The target is a bacterial anti-sigma factor antagonist.

Target sequence (residues written without a prefix): MFSMQLEPHGVVRLTGRLDASEADRAIDGLDAITGPVTLDCSNLEYISSAGLSVMLVTHRRLRAAGHALRLTNLQPRVRNVFTYAGLHRVLQIE

Starting antibody Fv (heavy chain H: and light chain L:, each numbered sequentially): VH: EVQLVESGGGLVKPGGSLKLSCAASGFTFSKYSMSWVRQTPEKRLEWVAMINDDGSDTYYPDSVKGRFTISRDNAKNTLYLQMSSLRSEDTAMYYCARNSPRGVFDYWGQGTLVTVSA VL: DIQMTQSPASQSASLGESVTITCLASQTIRKYLAWYQQKPGKSPQLLIYAASALFDGVPSRFSGSGSGTKFSFKISSLQAEDFVSYYCQQYMSLPLTFGGGTKLEIK

Predicted complex (target, then binder):
Amino acid sequence: MFSMQLEPHGVVRLTGRLDASEADRAIDGLDAITGPVTLDCSNLEYISSAGLSVMLVTHRRLRAAGHALRLTNLQPRVRNVFTYAGLHRVLQIE
Amino acid sequence: EVQLVESGGGLVKPGGSLKLSCAASGFTFSKYSMSWVRQTPEKRLEWVAMINDDGSDTYYPDSVKGRFTISRDNAKNTLYLQMSSLRSEDTAMYYCARNSPRGVFDYWGQGTLVTVSA
Amino acid sequence: DIQMTQSPASQSASLGESVTITCLASQTIRKYLAWYQQKPGKSPQLLIYAASALFDGVPSRFSGSGSGTKFSFKISSLQAEDFVSYYCQQYMSLPLTFGGGTKLEIK
Repeated sequence: MFSMQLEPHGVVRLTGRLDASEADRAIDGLDAITGPVTLDCSNLEYISSAGLSVMLVTHRRLRAAGHALRLTNLQPRVRNVFTYAGLHRVLQIE
Repeated sequence: EVQLVESGGGLVKPGGSLKLSCAASGFTFSKYSMSWVRQTPEKRLEWVAMINDDGSDTYYPDSVKGRFTISRDNAKNTLYLQMSSLRSEDTAMYYCARNSPRGVFDYWGQGTLVTVSA
Repeated sequence: DIQMTQSPASQSASLGESVTITCLASQTIRKYLAWYQQKPGKSPQLLIYAASALFDGVPSRFSGSGSGTKFSFKISSLQAEDFVSYYCQQYMSLPLTFGGGTKLEIK
């Protein structure tokens, strides 16, 4: 189960498991948000390779509009997936 | 009404420098990313620089990186493009363009012509 | 870099006819495709964004479609002022890139 909650100040809270079955919906949901985006990943419990691709697609699209994508509060296990994939060098992870 | 007015174009020799300006009005300038887009004599359109709303990030294609510097003064509602080490292939009409929140160029100025010739 | 291949480079048509212009992206750009009109001596003007959404004030005879790598732009019932140049542009990723343009000429 995966959900996104829009919060004040351009923050989107991610909850649950972001996998291939959710990837297109996640891209479309994030596409609805204009301007810089901060993803609060405190409730993000799992991310697949398709989920990592959501982050890269969103990052590139926001960058093409002059906006930043920031990820915050990654749980240790999920953060390790980003680091293993080398995405800590591409994405702003705080 | 959104208005963008470019100035500063002219004739310059290869290796020279030129600074373009774009005066913005009719919108809250500090809320928008801004770009420079050029059109060559062959009518090709090329994006050449973008700057985010507060000026903290700048972006360039490889063809101009290191030679062009985009900047903005939000207090004066003005966008700039500093061009240096100019080459004949930089000859173009230079347009100031506003990036919509989604990143398309929704409003363009009338352009200022830069000619780089020996 | 994402290359945009626009075709045809030129097209002749008569008033009241319909024309279709095509853009191909070298890799997926999902729906992040814009179409611009450029009249002689003027700057480009946005007609369509998100592949199919009409920008404010654009007549309904203009339409766009497609996603992924193949996109079409159609003008129905051509008016005299439509015989100008058209460009596609991807805004999926930097560098932002344009198609080569299509000049529409009256037959």

All structures and changes in binding described here are computed predictions, not measurements.

## Trial 1

Is predicted binding preserved, improved or reduced following L:R30->Q/L:S93->D? Improved, and both edits carry into the parent sequence, the best design so far. In CDR-L3, serine only grazes R60 and A64, whereas aspartate packs against R60 and forms a salt bridge with R63. In CDR-L1, glutamine gives up arginine's salt bridges to D24 and D28 and its packing on I27. An acid facing a basic helix plausibly outweighs those losses, though neither edit is tested alone.

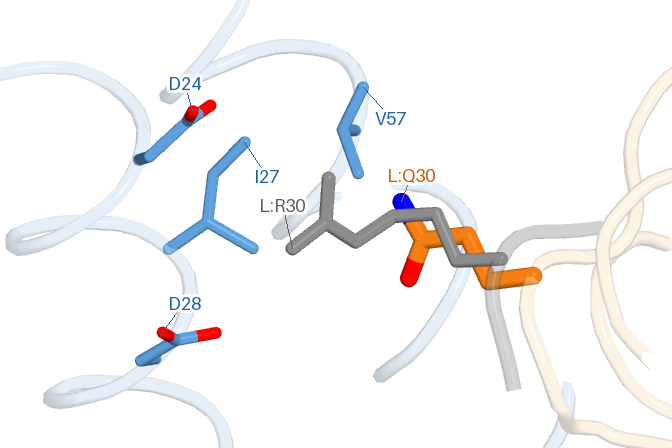
L:R30->Q, with the old side chain in gray, the new one in orange, and target residues D24, I27, D28 and V57 in blue. Here and below, any dashes link polar atoms that lie close in one sampled model; only those that persist from model to model count as bonds in the text.

## Trial 2

If we introduce H:R102->H/L:Q30->P, should we expect tighter binding? No, expect a steep decline. In CDR-H3, histidine keeps the hydrogen bond to the D31 backbone but loses arginine's salt bridge to D31 and its packing on T34. Proline, like glutamine, just brushes V57. H:P101 also loses its backbone hydrogen bond to H67, so a loosened CDR-H3 may be responsible.

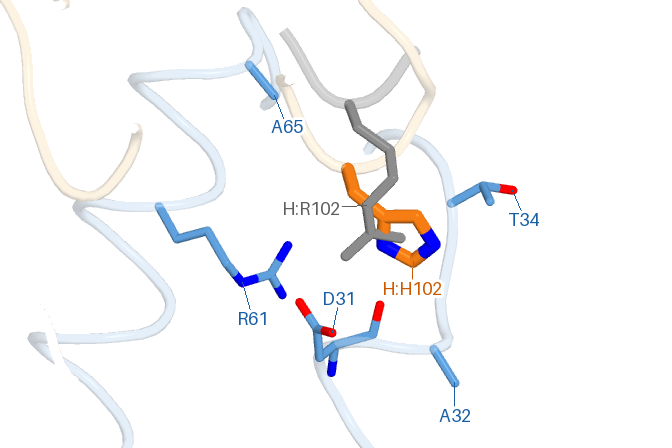
H:R102->H beside D31, T34 and R61.

## Trial 3

Would I regret ordering H:N99->Q, going by predicted binding? No, it improves binding and joins the parent sequence. Asparagine at this CDR-H3 position makes no lasting contact. Glutamine, one carbon longer, hydrogen bonds to the backbone of A64. The added reach probably lets its amide meet a backbone group exposed near the end of the target helix.

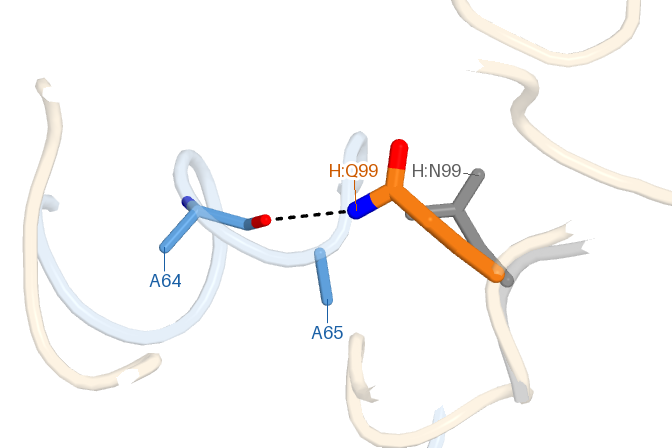
H:N99->Q beside A64 and A65.

## Trial 4

Does L:M92->Y/L:D93->S leave predicted binding unchanged? No, it drops sharply, and the complex cannot be modelled reliably. In the parent sequence, L:M92 lies lightly against V57, R60, R61 and A64, while L:D93 pairs with R63. Serine removes that charge, and a rigid tyrosine may fit poorly where flexible methionine sits.

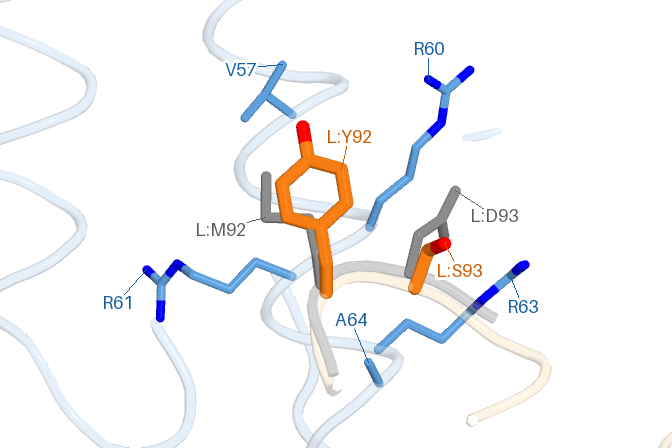
L:M92->Y/L:D93->S near V57, R60, R61, R63 and A64.

## Trial 5

Can the H:Q99->G/L:D93->S variant out-bind the parent sequence in the prediction? No, it falls far short, with no dependable binding position. The edits remove the side chains that hydrogen bond to A64 and pair with R63. The starting design docks without either interaction, so the extra flexibility glycine gives CDR-H3 may also matter.

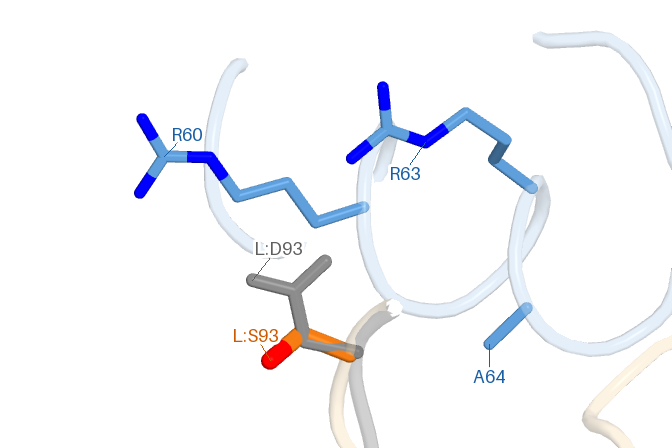
L:D93->S near R60, R63 and A64, with the variant laid onto the earlier design's pose.

## Trial 6

Does H:R102->T/L:L96->F preserve, improve or reduce modelled binding? It greatly reduces it, leaving the arrangement of the complex uncertain. Threonine is short and uncharged, so it cannot reproduce arginine's salt bridge to D31. L:L96 in CDR-L3 only skims A64, and phenylalanine may be too bulky there.

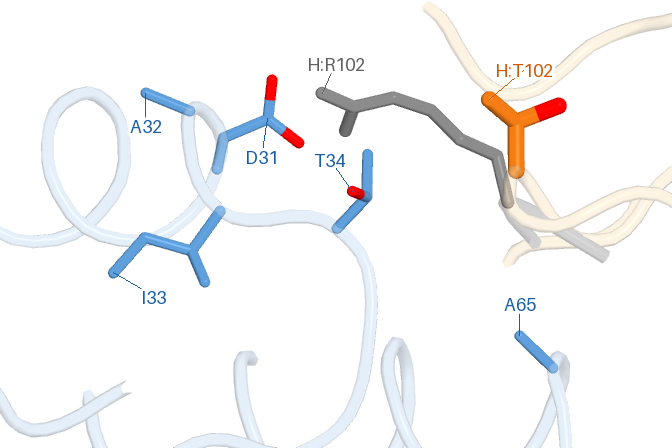
H:R102->T near D31 and T34, with the variant overlaid on the earlier design's pose.

## Trial 7

Should we expect L:M92->L/L:D93->E to improve the binder? No, expect a decline. Glutamate keeps the negative charge and the packing on R60, yet the salt bridge to R63 disappears. Leucine loses methionine's faint contact with V57. This suggests that the placement of the acid matters, although the leucine could share the blame.

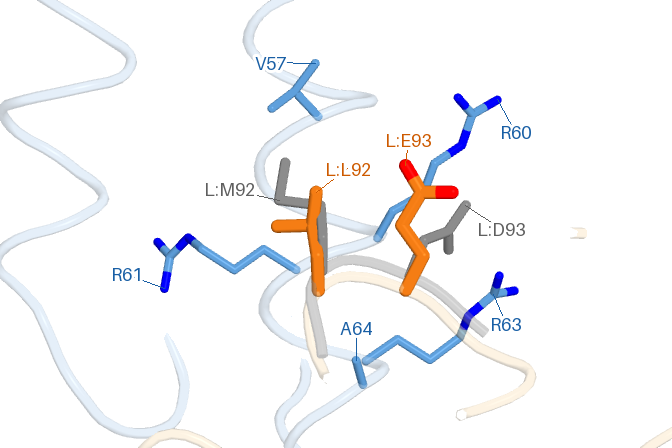
L:M92->L/L:D93->E beside V57, R60, R61 and R63.

## Trial 8

Is H:N52->L/H:Y59->Q an order I'd regret? Probably, as predicted binding gets much worse. Both CDR-H2 positions keep their partners, G66 for leucine and R63 for glutamine. Around them, however, H:S33 shifts its hydrogen bond from the backbone of A65 to that of G66, H:M50 leaves A64, and H:R102 loses its hydrogen bond to D31. The heavy chain seems to sit less well as a whole.

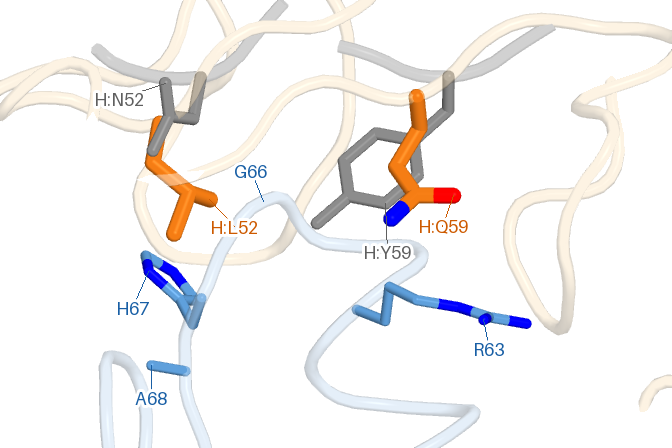
H:N52->L/H:Y59->Q beside R63, G66 and H67.

## Trial 9

Is modelled binding unchanged by H:S100->R/L:Y32->K? No, it falls a long way, and no credible complex emerges. L:Y32 in CDR-L1 hydrogen bonds to D31 and R61 and packs against R61. Lysine removes the ring and would put a positive charge beside that arginine. H:S100 has no regular target contact, so the effect of enlarging it is unclear.

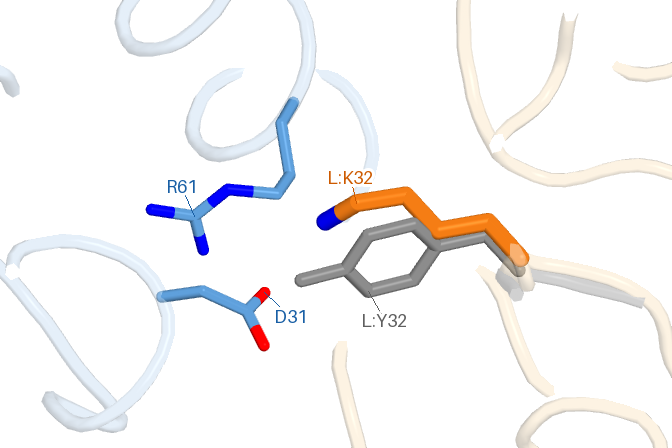
L:Y32->K near D31 and R61, with the variant placed on the earlier design's pose.

## Trial 10

Is the L:Q30->R/L:Y32->F variant predicted to out-bind the parent sequence? Yes, and both edits are carried forward. Where glutamine only grazes I27 and V57, the restored arginine packs on I27 and forms a salt bridge with D31, despite lying near the like charge of R61. H:R102 meanwhile loses its own bridge to D31. Phenylalanine gives up tyrosine's hydrogen bonds but packs on both D31 and R61, suggesting that the ring matters more than the hydroxyl.

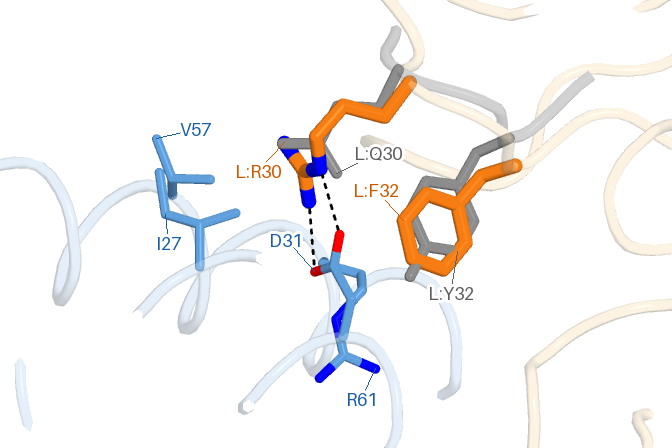
L:Q30->R/L:Y32->F beside I27, D31, V57 and R61.

## Trial 11

Is computed binding preserved, improved or reduced after H:S33->Q? Reduced. Serine in CDR-H1 hydrogen bonds to the A65 backbone. Glutamine keeps that bond and adds a hydrogen bond and packing at G66, but H:Q99 loses its bond to A64 and H:M50 comes off G66. The longer side chain appears to gain contacts at its neighbors' expense.

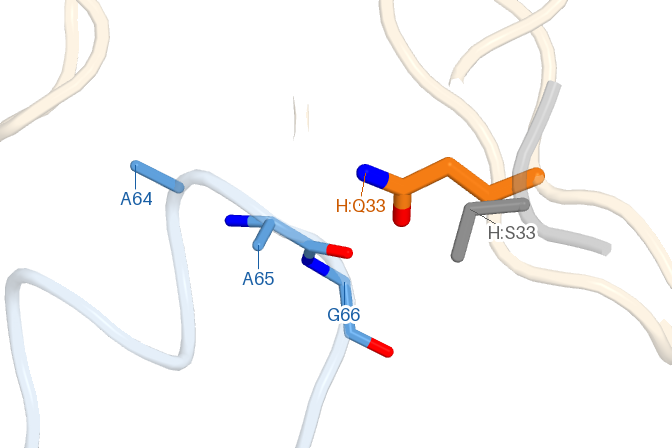
H:S33->Q beside A64, A65 and G66.

## Trial 12

If we make H:S33->P/H:Y59->W, should we expect an improvement? No, expect weaker binding. Proline packs on G66 and H67 but has no hydroxyl to bond with the A65 backbone. Tryptophan keeps tyrosine's packing on R63 and extends to G66. The added surface apparently fails to repay the lost hydrogen bond or a change in loop shape.

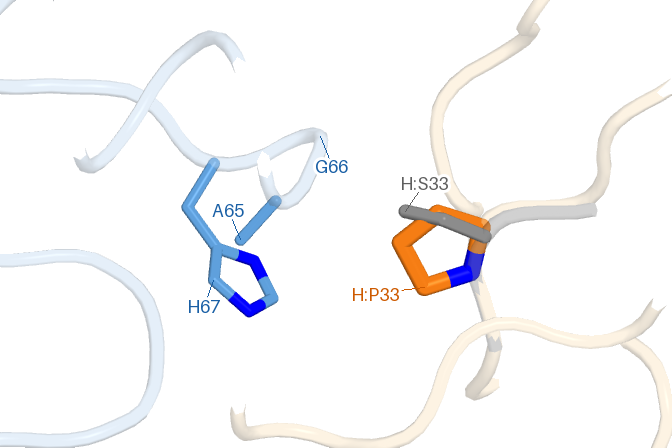
H:S33->P beside A65, G66 and H67.

## Trial 13

Would the predictions make me regret ordering H:Y59->M/H:R102->H? Not really; binding is about the same, and the parent sequence stays. Methionine still packs on R63, and histidine on T34. H:D57 takes over the R63 salt bridge from L:D93, while H:S33 loses its bond to A65. Histidine may cost less here than in trial 2 because L:R30 now pairs with D31, though the accompanying edit also differs.

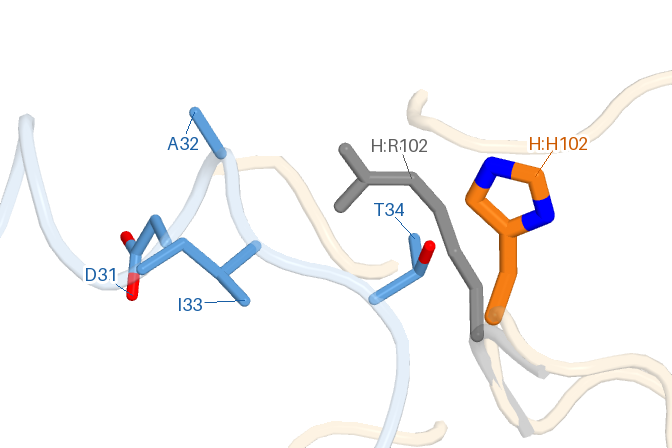
H:R102->H beside D31 and T34.

## Trial 14

Does L:F32->L/L:D93->L leave computed binding as it is? No, it goes down sharply. At L:32, leucine keeps the packing on R61 but loses D31. At L:93, it keeps R60 but cannot form a salt bridge with R63. Aliphatic side chains seem to supply only part of what the ring and the acid provide.

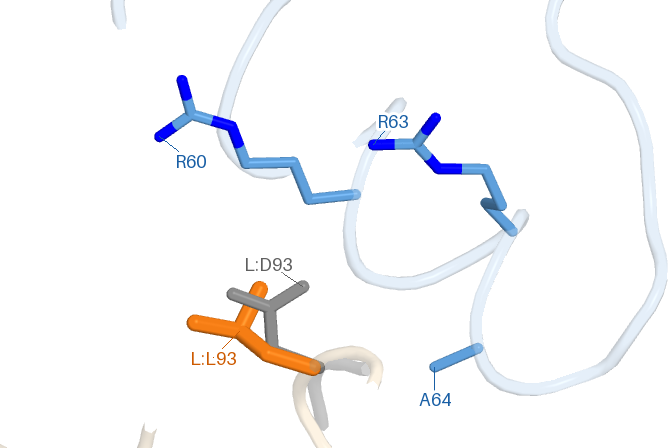
L:D93->L beside R60, R63 and A64.

## Trial 15

Can L:D93->Y/L:L96->Y beat the parent sequence in modelled binding? No, it trails far behind and has no reliable docked structure. The acid that pairs with R63 is gone, and two large rings enter CDR-L3. As in trial 6, an aromatic residue at L:96 may crowd the area by A64, but neither trial isolates that effect.

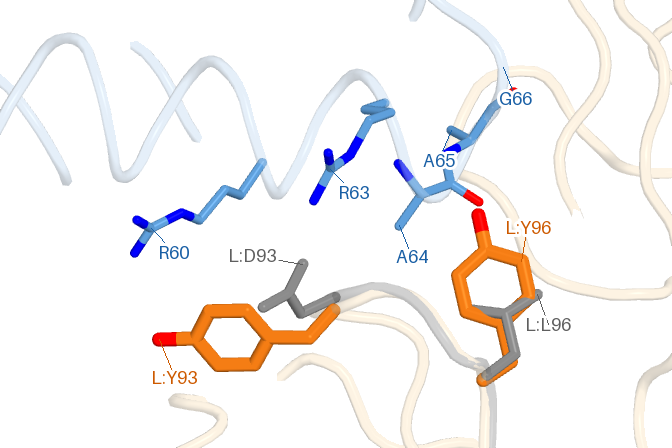
L:D93->Y/L:L96->Y near R60, R63 and A64, with the variant laid onto the earlier design's pose.

## Trial 16

Is predicted binding preserved, improved or reduced with H:N52->F/H:G103->P? Greatly reduced. Phenylalanine packs on G66 and H67, where asparagine only brushes G66. Proline loses glycine's slight contact with A65 and may constrain CDR-H3. As in trial 8, a hydrophobic residue at H:52 accompanies a shift of the H:S33 hydrogen bond from A65 to G66, hinting at a displaced fit.

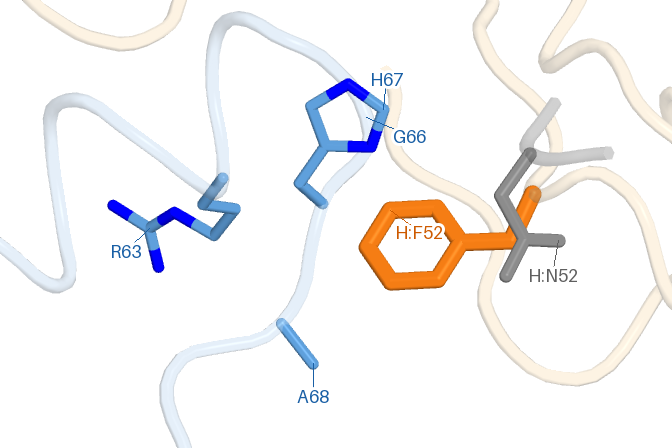
H:N52->F beside R63, G66 and H67.

## Trial 17

If we introduce H:S33->D/H:G103->A, should we expect stronger binding? No, expect a large decline, with no trustworthy model of the complex. Aspartate cannot donate a hydrogen bond to the A65 backbone as serine can, and its charge may be unwelcome near backbone carbonyls. Alanine adds a methyl group where glycine lies close to A65. Either could upset the fit.

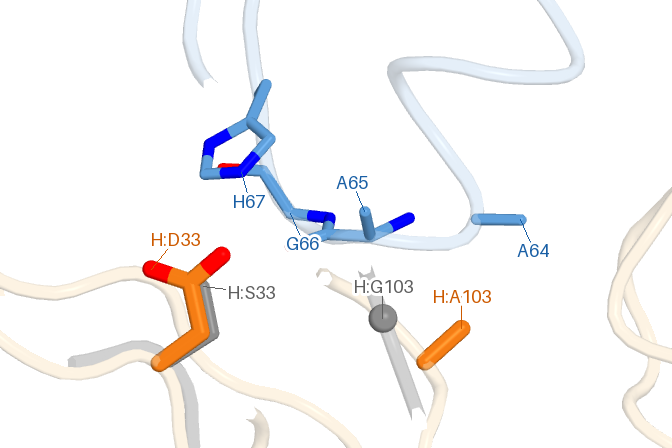
H:S33->D/H:G103->A near A64, A65 and G66, with the variant overlaid on the earlier design's pose.

## What the target favors

The best design comes from trial 10 and is predicted to bind far better than the start, with a confidently modelled interface. Its net edits are H:N99->Q/L:Y32->F/L:S93->D.

Final sequence: VH: EVQLVESGGGLVKPGGSLKLSCAASGFTFSKYSMSWVRQTPEKRLEWVAMINDDGSDTYYPDSVKGRFTISRDNAKNTLYLQMSSLRSEDTAMYYCARQSPRGVFDYWGQGTLVTVSA VL: DIQMTQSPASQSASLGESVTITCLASQTIRKFLAWYQQKPGKSPQLLIYAASALFDGVPSRFSGSGSGTKFSFKISSLQAEDFVSYYCQQYMDLPLTFGGGTKLEIK

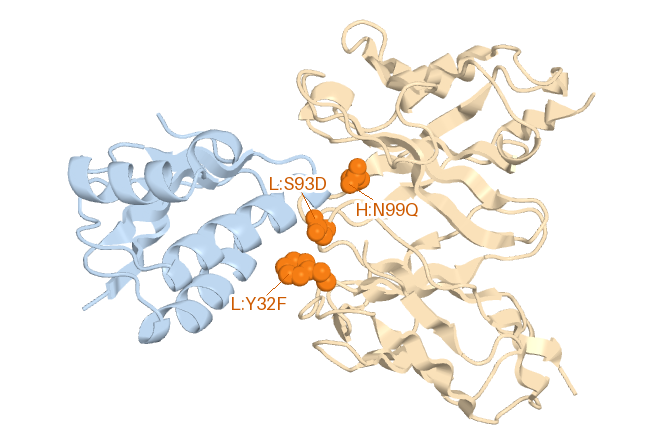
The whole final complex, with the target in pale blue, the binder in pale orange and side chains that differ from the start as orange spheres.

On the light chain, the predictions favor aspartate at L:93 against R60 and R63, with L:L94 packing on R63 and A64. They also favor an aromatic ring at L:32 across D31 and R61, paired with arginine at L:30 to reach I27 and D31.

On the heavy chain, they favor hydrogen bonds where the target helix ends and turns into a loop: glutamine at H:99 to the A64 backbone, a small serine at H:33 to the A65 backbone, and the H:P101 backbone to H67. H:M50, H:Y59 and H:R102 add packing, and the last two tolerate methionine and histidine together in the final design.

The predictions disfavor lengthening H:S33. On the weaker evidence of paired edits, they also argue against replacing L:D93, losing the ring at L:32, placing aromatics at L:92 or L:96, putting hydrophobic residues at H:52, and giving H:G103 a side chain. Extra contacts do not appear to help when they displace the backbone hydrogen bonds already in place.